The target is the DNA repair protein MmcB-related protein of an Alphaproteobacteria bacterium, possibly a single domain of it.

Target sequence: MLASSAIPDARALARGAGRLLADHGFACLGEFRLGNGRRADLAGIDERGRVVIVEIKCSLADYRADRKWPDYLGYCDLFYFAVGAGFPRRELEAAAARPDLSGLIVADGFGGAILRAAAERPLAPARRRALLVRFARTAASRLDLRADPRL

Starting minibinder: PTKEERRRFYEEFIRFLREQIKYYEDWLERQKRNGPNEDGELPEETKRASLKNNQKYLKFYEERLRRLNQ

The two are predicted to dock like this:
């Protein structure tokens, strides 16, 4: 039924990664727009104001085609790749993936595990403040639209 | 999700984590015999940290499954 052995798509990976991050104290938004114009697959904040960004890679081709994922490194305290169990994870252990900085989540539609912890790189206070304000405004806007759908 | 769906997920993920742990254990044993791998492979320290994380999540999901079956 829901817990199939099929390869998870991006929506399933986002759900599993989001549940995992919630267990670690993060409140998350999908498709979060950053001030640099990029859109993160998943972003979260915790009680201490730490910002996590997760980039979902469904396939090796998706990973190899994306040369802009380093743009996210300046907009979070913690950066993770999230993949399914069938992803060739050795590619995300190679130097090009910056395993000294990036973490690795393996997930499906029900949850996941952090296989490699992200290196915490504290945001500058001004950048943190801007990101938290943007996160809050995005969340409030999405809640307002759900509560009062226009005609 | 249903209790049965959660049980299946925990069981499948536990199986995955055991395979991962075996993979890293075998890699570390090979490294002791043959020396460091080629350029671009994770440092030994990083692989040991990944093994430890996998072991931690294995215990976590095993406990979740145990509690589900009570």
């Amino acid at each position: 039924m829901l817990a199939s052995s099929a390869i998870p798509d991006a929506r399933a990976l986002a759900r599993g990664a989001g549940r995992l991050l919630a267990d670690h104290g993060f409140a998350c938004l999908g498709e979060f727009r950053l001030g640099n114009g990029r859109r993160a697959d998943l972003a979260g904040i915790d009680e201490r104001g730490r910002v996590v960004i997760v980039e979902i890679k469904c396939s090796l081709a998706d990973y190899r085609a994306d040369r802009k994922w380093p743009d996210y490194l300046g907009y979070c305290d913690l950066f993770y790749f999230a993949v399914g169990a069938g992803f060739p994870r050795r590619e995300l252990e190679a130097a090009a993936a910056r395993p000294d900085l990036s973490g690795l989540i393996v997930a499906d539609g029900f949850g996941g595990a952090i296989l490699r912890a992200a290196a915490e790189r504290p945001l500058a206070p001004a950048r943190r403040r801007a990101l938290l304000v943007r996160f809050a405004r995005t969340a409030a806007s999405r809640l307002d639209l759900r509560a009062d759908p226009r005609l | 999700p249903t209790k049965e769906e959660r049980r299946r997920f925990y069981e499948e993920f536990i199986r995955f984590l055991r395979e991962q742990i075996k993979y890293y254990e075998d890699w570390l044993e090979r490294q002791k015999r043959n020396g460091p791998n080629e350029d671009g492979e994770l440092p030994e320290e990083t692989k040991r940290a990944s093994l430890k994380n996998n072991q931690k999540y294995l215990k976590f999901y095993e406990e979740r499954l145990r509690r589900l079956n009570q």

Every structure and outcome described here is computed by a structure prediction model, and no binding has been measured.

## Mutant 1: K47→R

The binder edit K47→R, in helix 2, leaves predicted binding about the same. The lysine only grazes target E93, and the arginine finds no lasting partner. A salt bridge from binder E41 to target R90 also disappears, at no evident cost. The starting design remains the current lead.

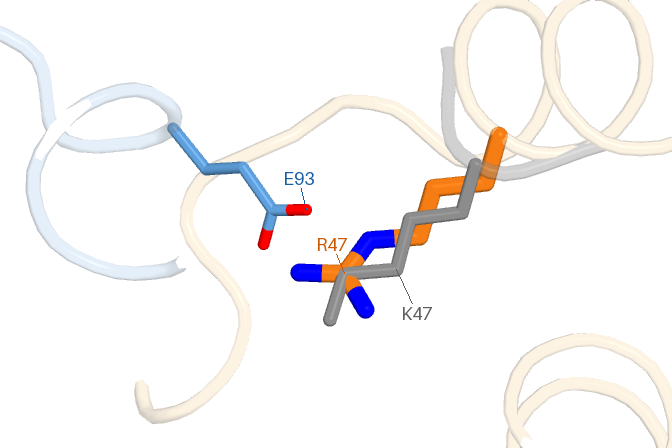
Binder K47→R near target E93, with the old side chain gray, the new one orange and the target blue. In every panel, a dashed line is a polar contact in that particular model; the discussion ignores those that don't recur across predictions.

## Mutant 2: G40→N

G40→N, in the loop between the binder's helices, is predicted to strengthen binding and gives a new lead. The glycine brushes target E93 and A94, while the asparagine has no stable contact, so the benefit is probably indirect. Hydrogen bonds appear from binder Y23 to target E93 and from binder N53 to the backbone of target I114, although the bridge from binder E41 to target R90 is lost.

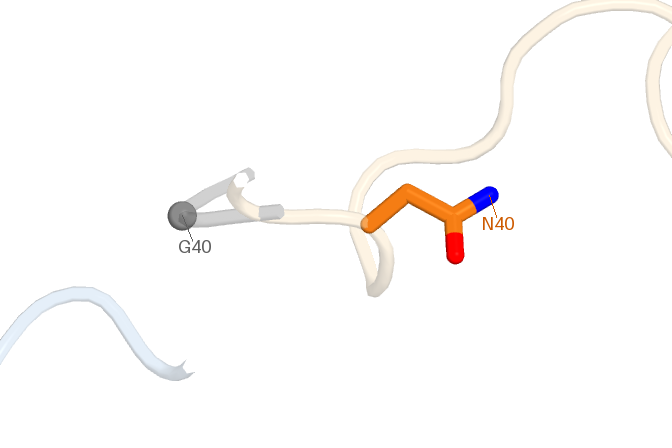
G40→N, with the old binder laid onto the new pose and no target residue near enough to draw.

## Mutant 3: E19→Y/E41→L

The pair E19→Y/E41→L is inferior to the current lead by the score and is dropped. Binder E19, in helix 1, rests against target M1, and loop residue E41 skims target E93; neither replacement holds a contact. Binder Y23 and L42 also lose their packing on target R90 and E93, and binder N53 its backbone hydrogen bond. The added hydrophobic surface apparently finds nothing to cover.

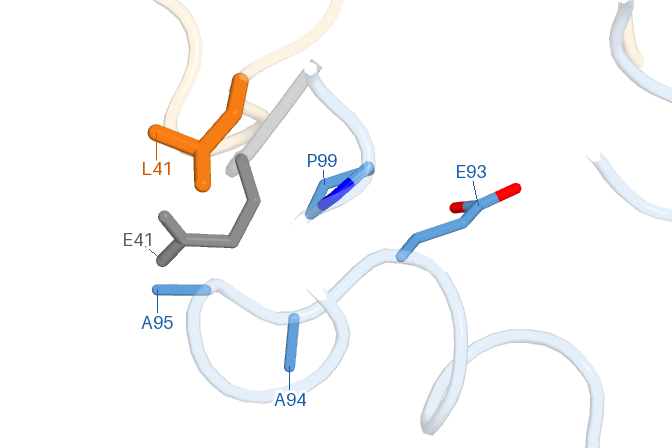
E41→L with target E93, A94, A95 and P99.

## Mutant 4: Y57→H

Y57→H, in helix 2, is predicted to destabilize the complex and is not kept. The tyrosine lies against target L20, A113 and I114 and hydrogen-bonds to target H24. The smaller histidine may be unable to span these partners, but the mutant's placement is too uncertain to tell.

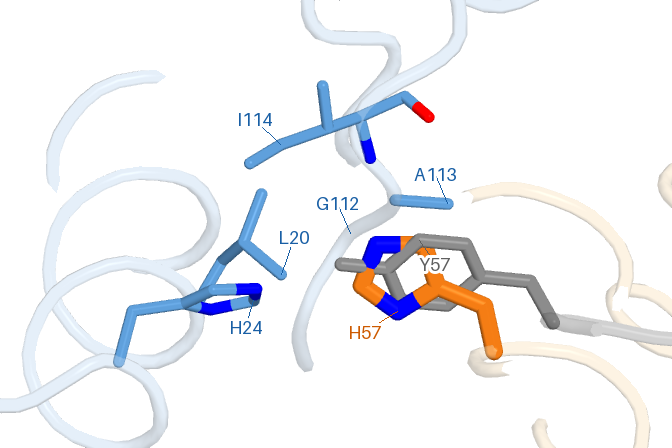
Y57→H with target L20, H24, G112, A113 and I114.

## Mutant 5: F9→A/Q20→L

With F9→A/Q20→L, both in helix 1, predicted binding weakens greatly, and the lead stands. Binder F9 covers target D108, F110 and G111, while binder Q20 leans on target R89 and hydrogen-bonds to it. Alanine removes the ring and leucine the polar amide. Either loss could matter, and no reliable arrangement emerges from which to read new contacts.

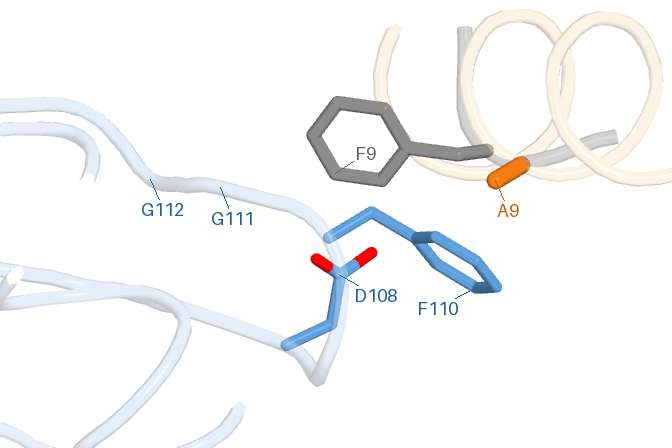
F9→A with target D108, F110, G111 and G112.

## Mutant 6: N53→S

N53→S, in helix 2, scores level with the current lead and is not adopted. Serine makes the same hydrogen bond as asparagine to the backbone of target I114, suggesting that either small polar group serves. Changes elsewhere seem to balance: binder W27 gains packing on target E93, for example, while binder K47 loses a salt bridge to it.

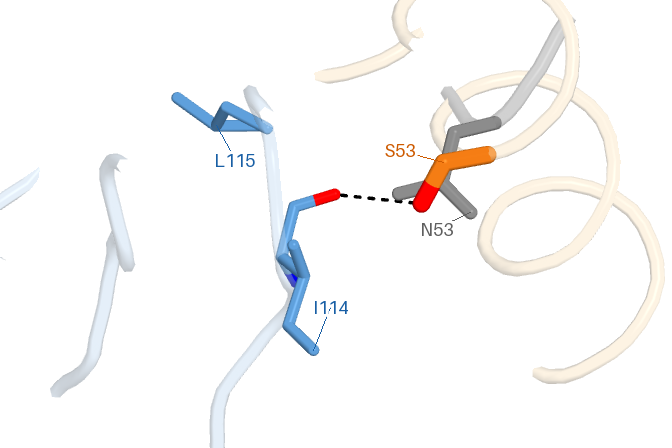
N53→S beside target I114 and L115.

## Mutant 7: L42→K/N53→L

L42→K/N53→L is predicted to weaken binding, so neither edit is retained. In the lead, loop residue L42 sits against target E93 and P99, and binder N53 bonds to the backbone of target I114. A leucine side chain cannot make that bond, and lysine puts a charge where a nonpolar group packed. Both explanations are tentative, since the mutant cannot be positioned with confidence.

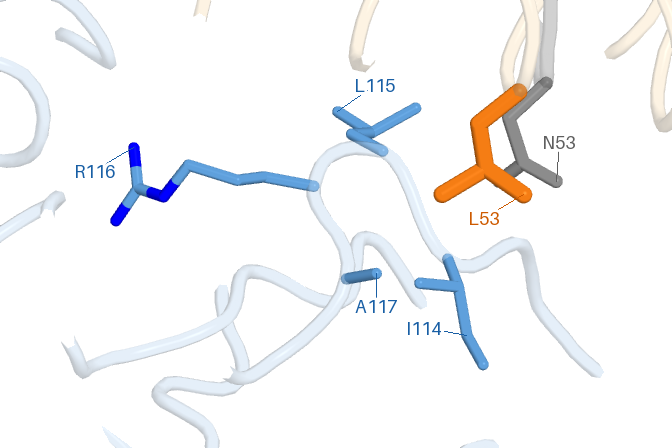
N53→L with target I114, L115, R116 and A117.

## Mutant 8: F16→I

F16→I, in helix 1, is predicted to stabilize the complex, and this mutant becomes the current lead. Isoleucine meets the same target residues as phenylalanine: A85, R89, V106 and L115. The binder shifts, however, bringing its E12 onto target A85 and its F13 off target A113 and onto A107 and D108. Binder E5 leaves target F110, and binder Q20 gives up its hydrogen bond to target R89. The more compact hydrophobe may let the helix settle more favorably.

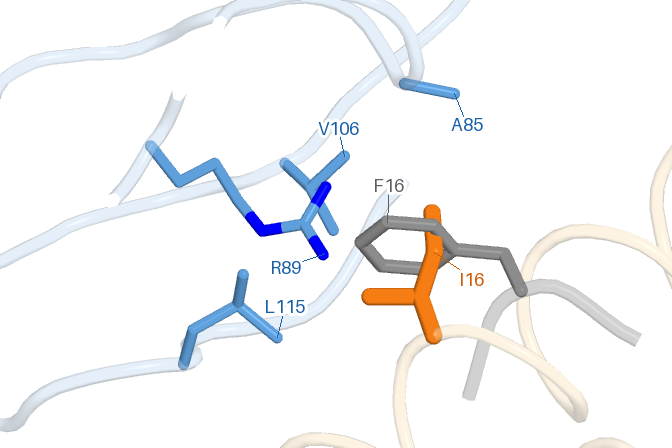
F16→I among target A85, R89, V106 and L115.

## Mutant 9: F9→S/Y57→Q

The double mutant F9→S/Y57→Q is far superior by the score and takes over as lead. Where binder F9 simply lay against target D108, F110 and G111, serine hydrogen-bonds to D108 and still touches F110. At binder position 57, glutamine gives up the tyrosine's contacts with target L20 and H24, keeps A113, and both packs against I114 and bonds to its backbone.

Elsewhere, binder E5 returns to target F110, binder L17 reaches target A113, and binder Y24 bonds to the backbone of target L115. Each edit trades a ring for a polar group that engages a target strand, a plausible source of the gain, although their shares cannot be separated.

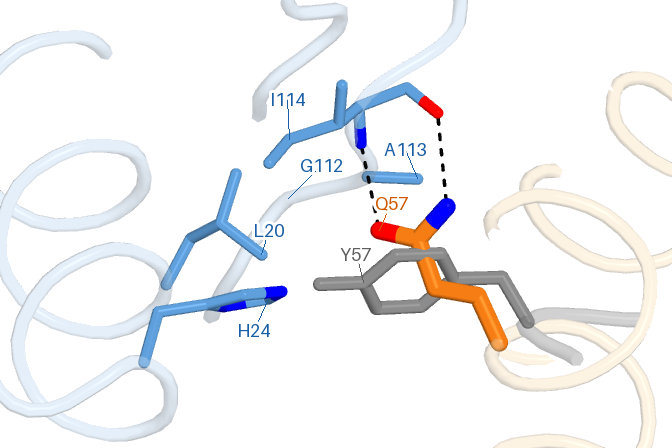
Y57→Q with target L20, H24, G112, A113 and I114.

## Mutant 10: D39→E

D39→E makes no appreciable difference to predicted binding, and the lead is unchanged. Neither acid at this binder loop position stays in contact with the target, so the extra methylene presumably has nothing to act on.

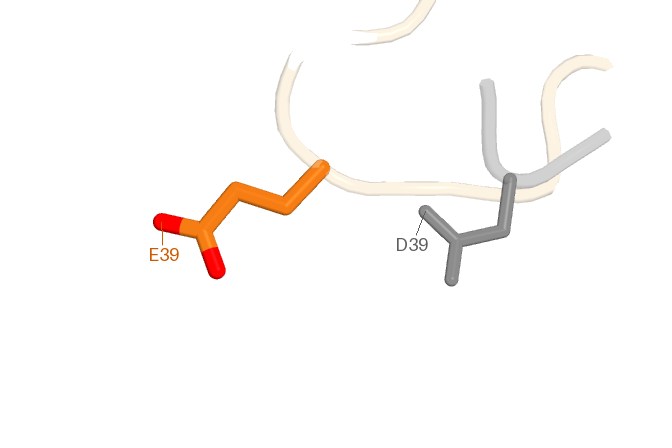
D39→E, with the old binder superimposed on the new pose and no target residue close enough to show.

## Mutant 11: S9→E/I16→S

S9→E/I16→S is predicted to destabilize the complex severely and is discarded. Glutamate replaces the hydrogen bond to target D108 with a nearby negative charge, which probably repels it. Serine at binder position 16 only skims target A85, V106 and L115, where isoleucine packed. Binder Y23 and Y24 lose their hydrogen bonds to the target as well.

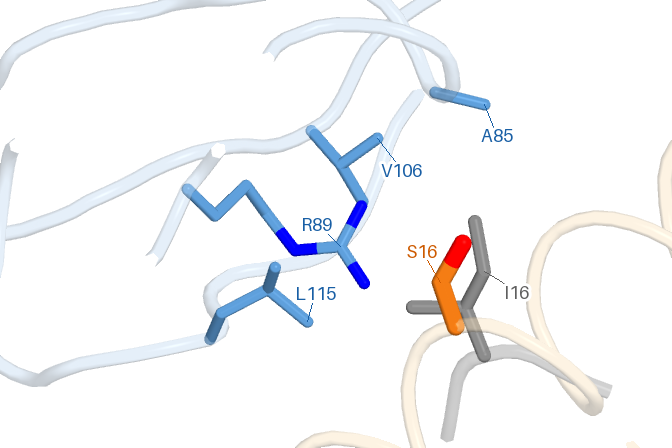
I16→S with target A85, R89, V106 and L115.

## Mutant 12: T46→S

After T46→S, in helix 2, the score is essentially unchanged, and the edit is not carried forward. Threonine has only a glancing contact with target R116 and A117, and serine has none that persists. The hydrogen bond from binder Y23 to target E93 also goes, which suggests that it contributes little.

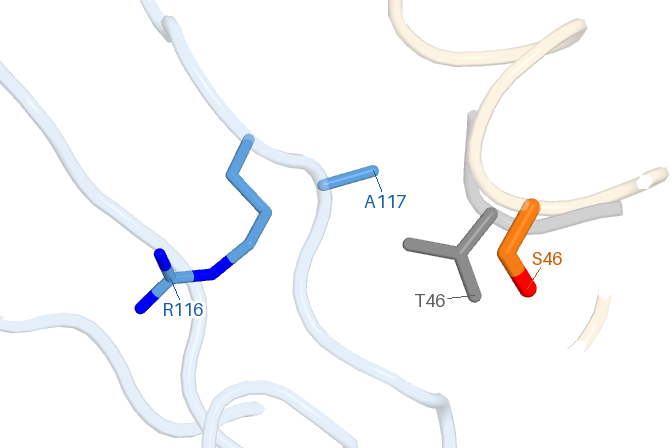
T46→S near target R116 and A117.

## Mutant 13: E5→T/Q20→L

The helix 1 edits E5→T/Q20→L are predicted to weaken binding and are set aside. Both positions keep their target partners, F110 and L115 respectively, so their own contacts do not explain the result. Binder I16, however, loses its packing on target A85 and V106, hinting that the helix sits less snugly.

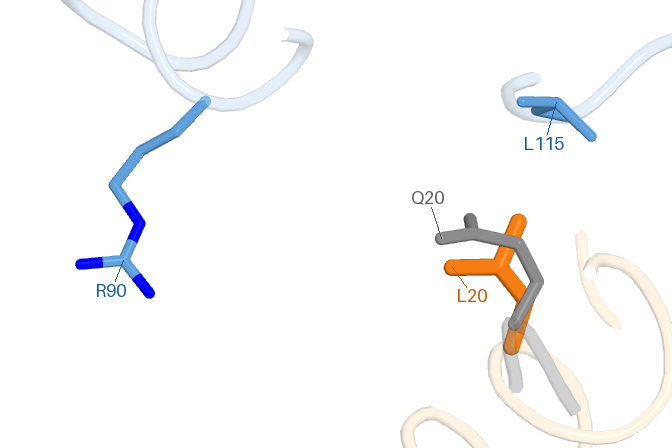
Q20→L with target R90 and L115.

## Mutant 14: S9→A/L42→F

By the score, S9→A/L42→F is far inferior to the current lead, which stays. Alanine lacks the hydroxyl that bonds to target D108 and now scarcely reaches that residue. In the binder loop, phenylalanine lies against target P99 and R116 just as leucine does. The contacts point to the missing hydrogen bond, though the bulkier loop residue may also have a cost.

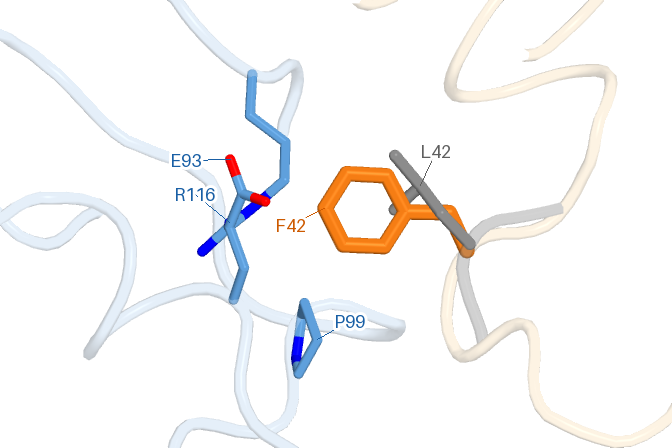
L42→F with target E93, P99 and R116.

## Mutant 15: S9→Y/L42→D

S9→Y/L42→D sharply weakens predicted binding and is rejected. Tyrosine rests on target F110 and G111 but does not reproduce serine's bond to D108. Aspartate loses the leucine's packing on target P99 and R116 and forms no lasting salt bridge with that arginine. Both losses may contribute.

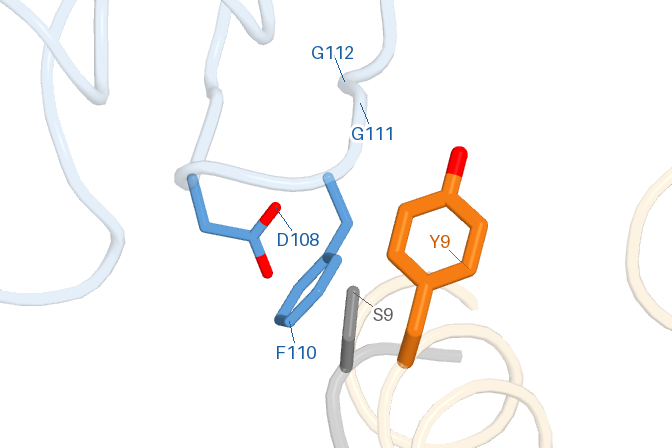
S9→Y with target D108, F110, G111 and G112.

## Mutant 16: S9→N

The single edit S9→N is inferior by the score, so the lead keeps its serine. Both side chains hydrogen-bond to target D108 and touch target F110, leaving the difference unexplained by contacts alone. Serine's shorter reach may simply fit the gap better.

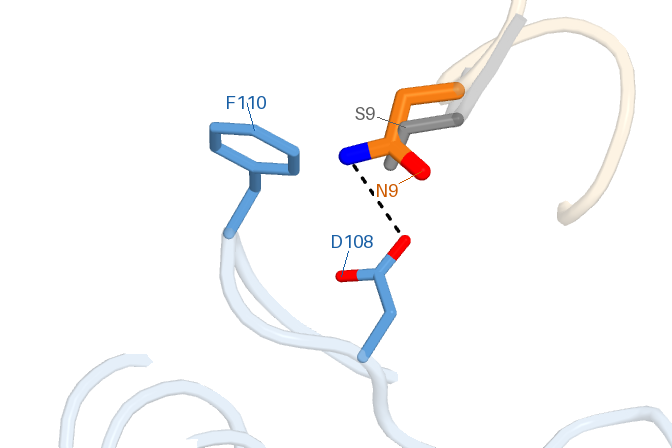
S9→N beside target D108 and F110.

## Mutant 17: S9→F/I16→D

S9→F/I16→D is predicted to destabilize the complex greatly and goes no further. The mutant has no dependable modelled position, so only chemistry offers an explanation. Phenylalanine cannot supply serine's hydrogen bond to target D108, and aspartate would bring a charge to the nonpolar patch of target A85, V106 and L115 that isoleucine covers.

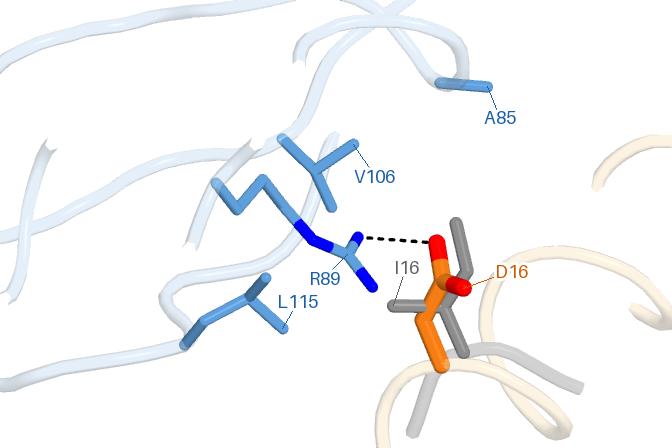
I16→D with target A85, R89, V106 and L115.

## Mutant 18: Y24→N

Y24→N, in helix 1, is roughly neutral for predicted binding and does not displace the lead. The tyrosine bonds to the backbone of target L115, whereas the shorter asparagine makes no sustained contact. Bonds from binder Y23 to target E93 and from binder S50 to the backbone of target A117 also vanish, while binder I16 gains packing on target R89. These bonds appear dispensable, or else the new packing offsets them.

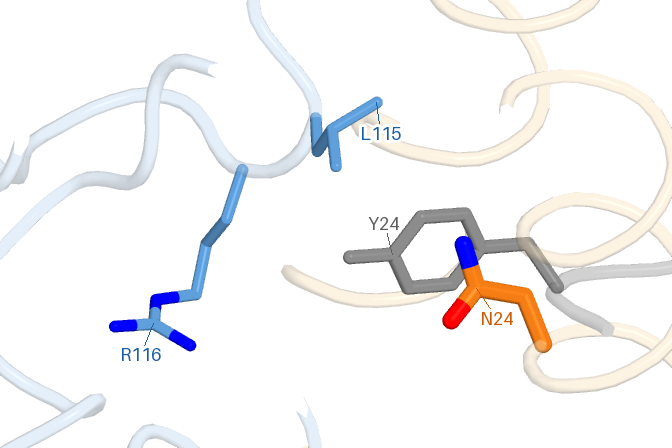
Y24→N near target L115 and R116.

## Mutant 19: Q20→T/S50→N

Q20→T/S50→N is predicted to strengthen binding, and both edits enter the lead. In helix 1, threonine packs against target L115 as glutamine does; in helix 2, asparagine retains serine's bond to the backbone of target A117. Binder L42 leaves target P99, and binder N54 loses a bond to the backbone of target I114. These contacts do not account for the gain, and neither edit can be credited alone.

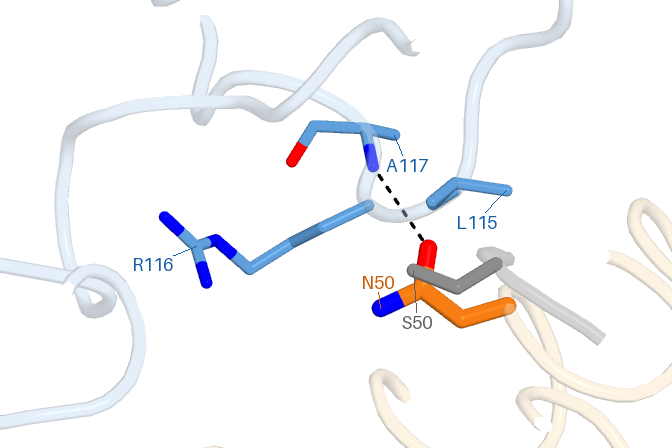
S50→N with target L115, R116 and A117.

## What the target wants

Mutant 19 is the best design overall, far superior to the start by the score and with a confidently predicted interface. It carries F9→S/F16→I/Q20→T/G40→N/S50→N/Y57→Q.

Final sequence: PTKEERRRSYEEFIRILRETIKYYEDWLERQKRNGPNEDNELPEETKRANLKNNQKQLKFYEERLRRLNQ

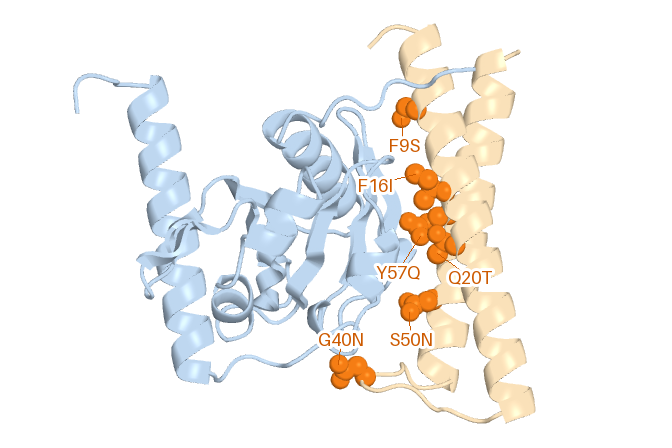
The whole final complex, with the target pale blue, the binder pale orange and side chains that differ from the start as orange spheres.

The predictions favor a binder that combines compact packing with hydrogen bonds along the target stretch from V106 to A117. On binder helix 1, F13 covers target V106, A107, D108, G111 and G112, binder L17 meets target A113, and binder I16 fills the patch around target A85, V106 and L115. Position 16 does best with a medium-sized hydrophobe. Position 9 does best with serine, a small donor for target D108 that even asparagine does not match. On helix 2, binder N50, N54, Q57 and Y61 offer polar groups to the backbone of target A117, L115, I114 and G112, respectively. In the binder loop, asparagine is favored over glycine at position 40 without a steady contact of its own.

The predictions disfavor histidine at binder position 57. On the less direct evidence of paired edits, they also argue against an acid, an aromatic ring or alanine at position 9, serine or aspartate at 16, leucine at 20 or 53, and replacing the leucine at 42. Conservative edits at the peripheral binder positions 39, 46 and 47 are predicted to change little.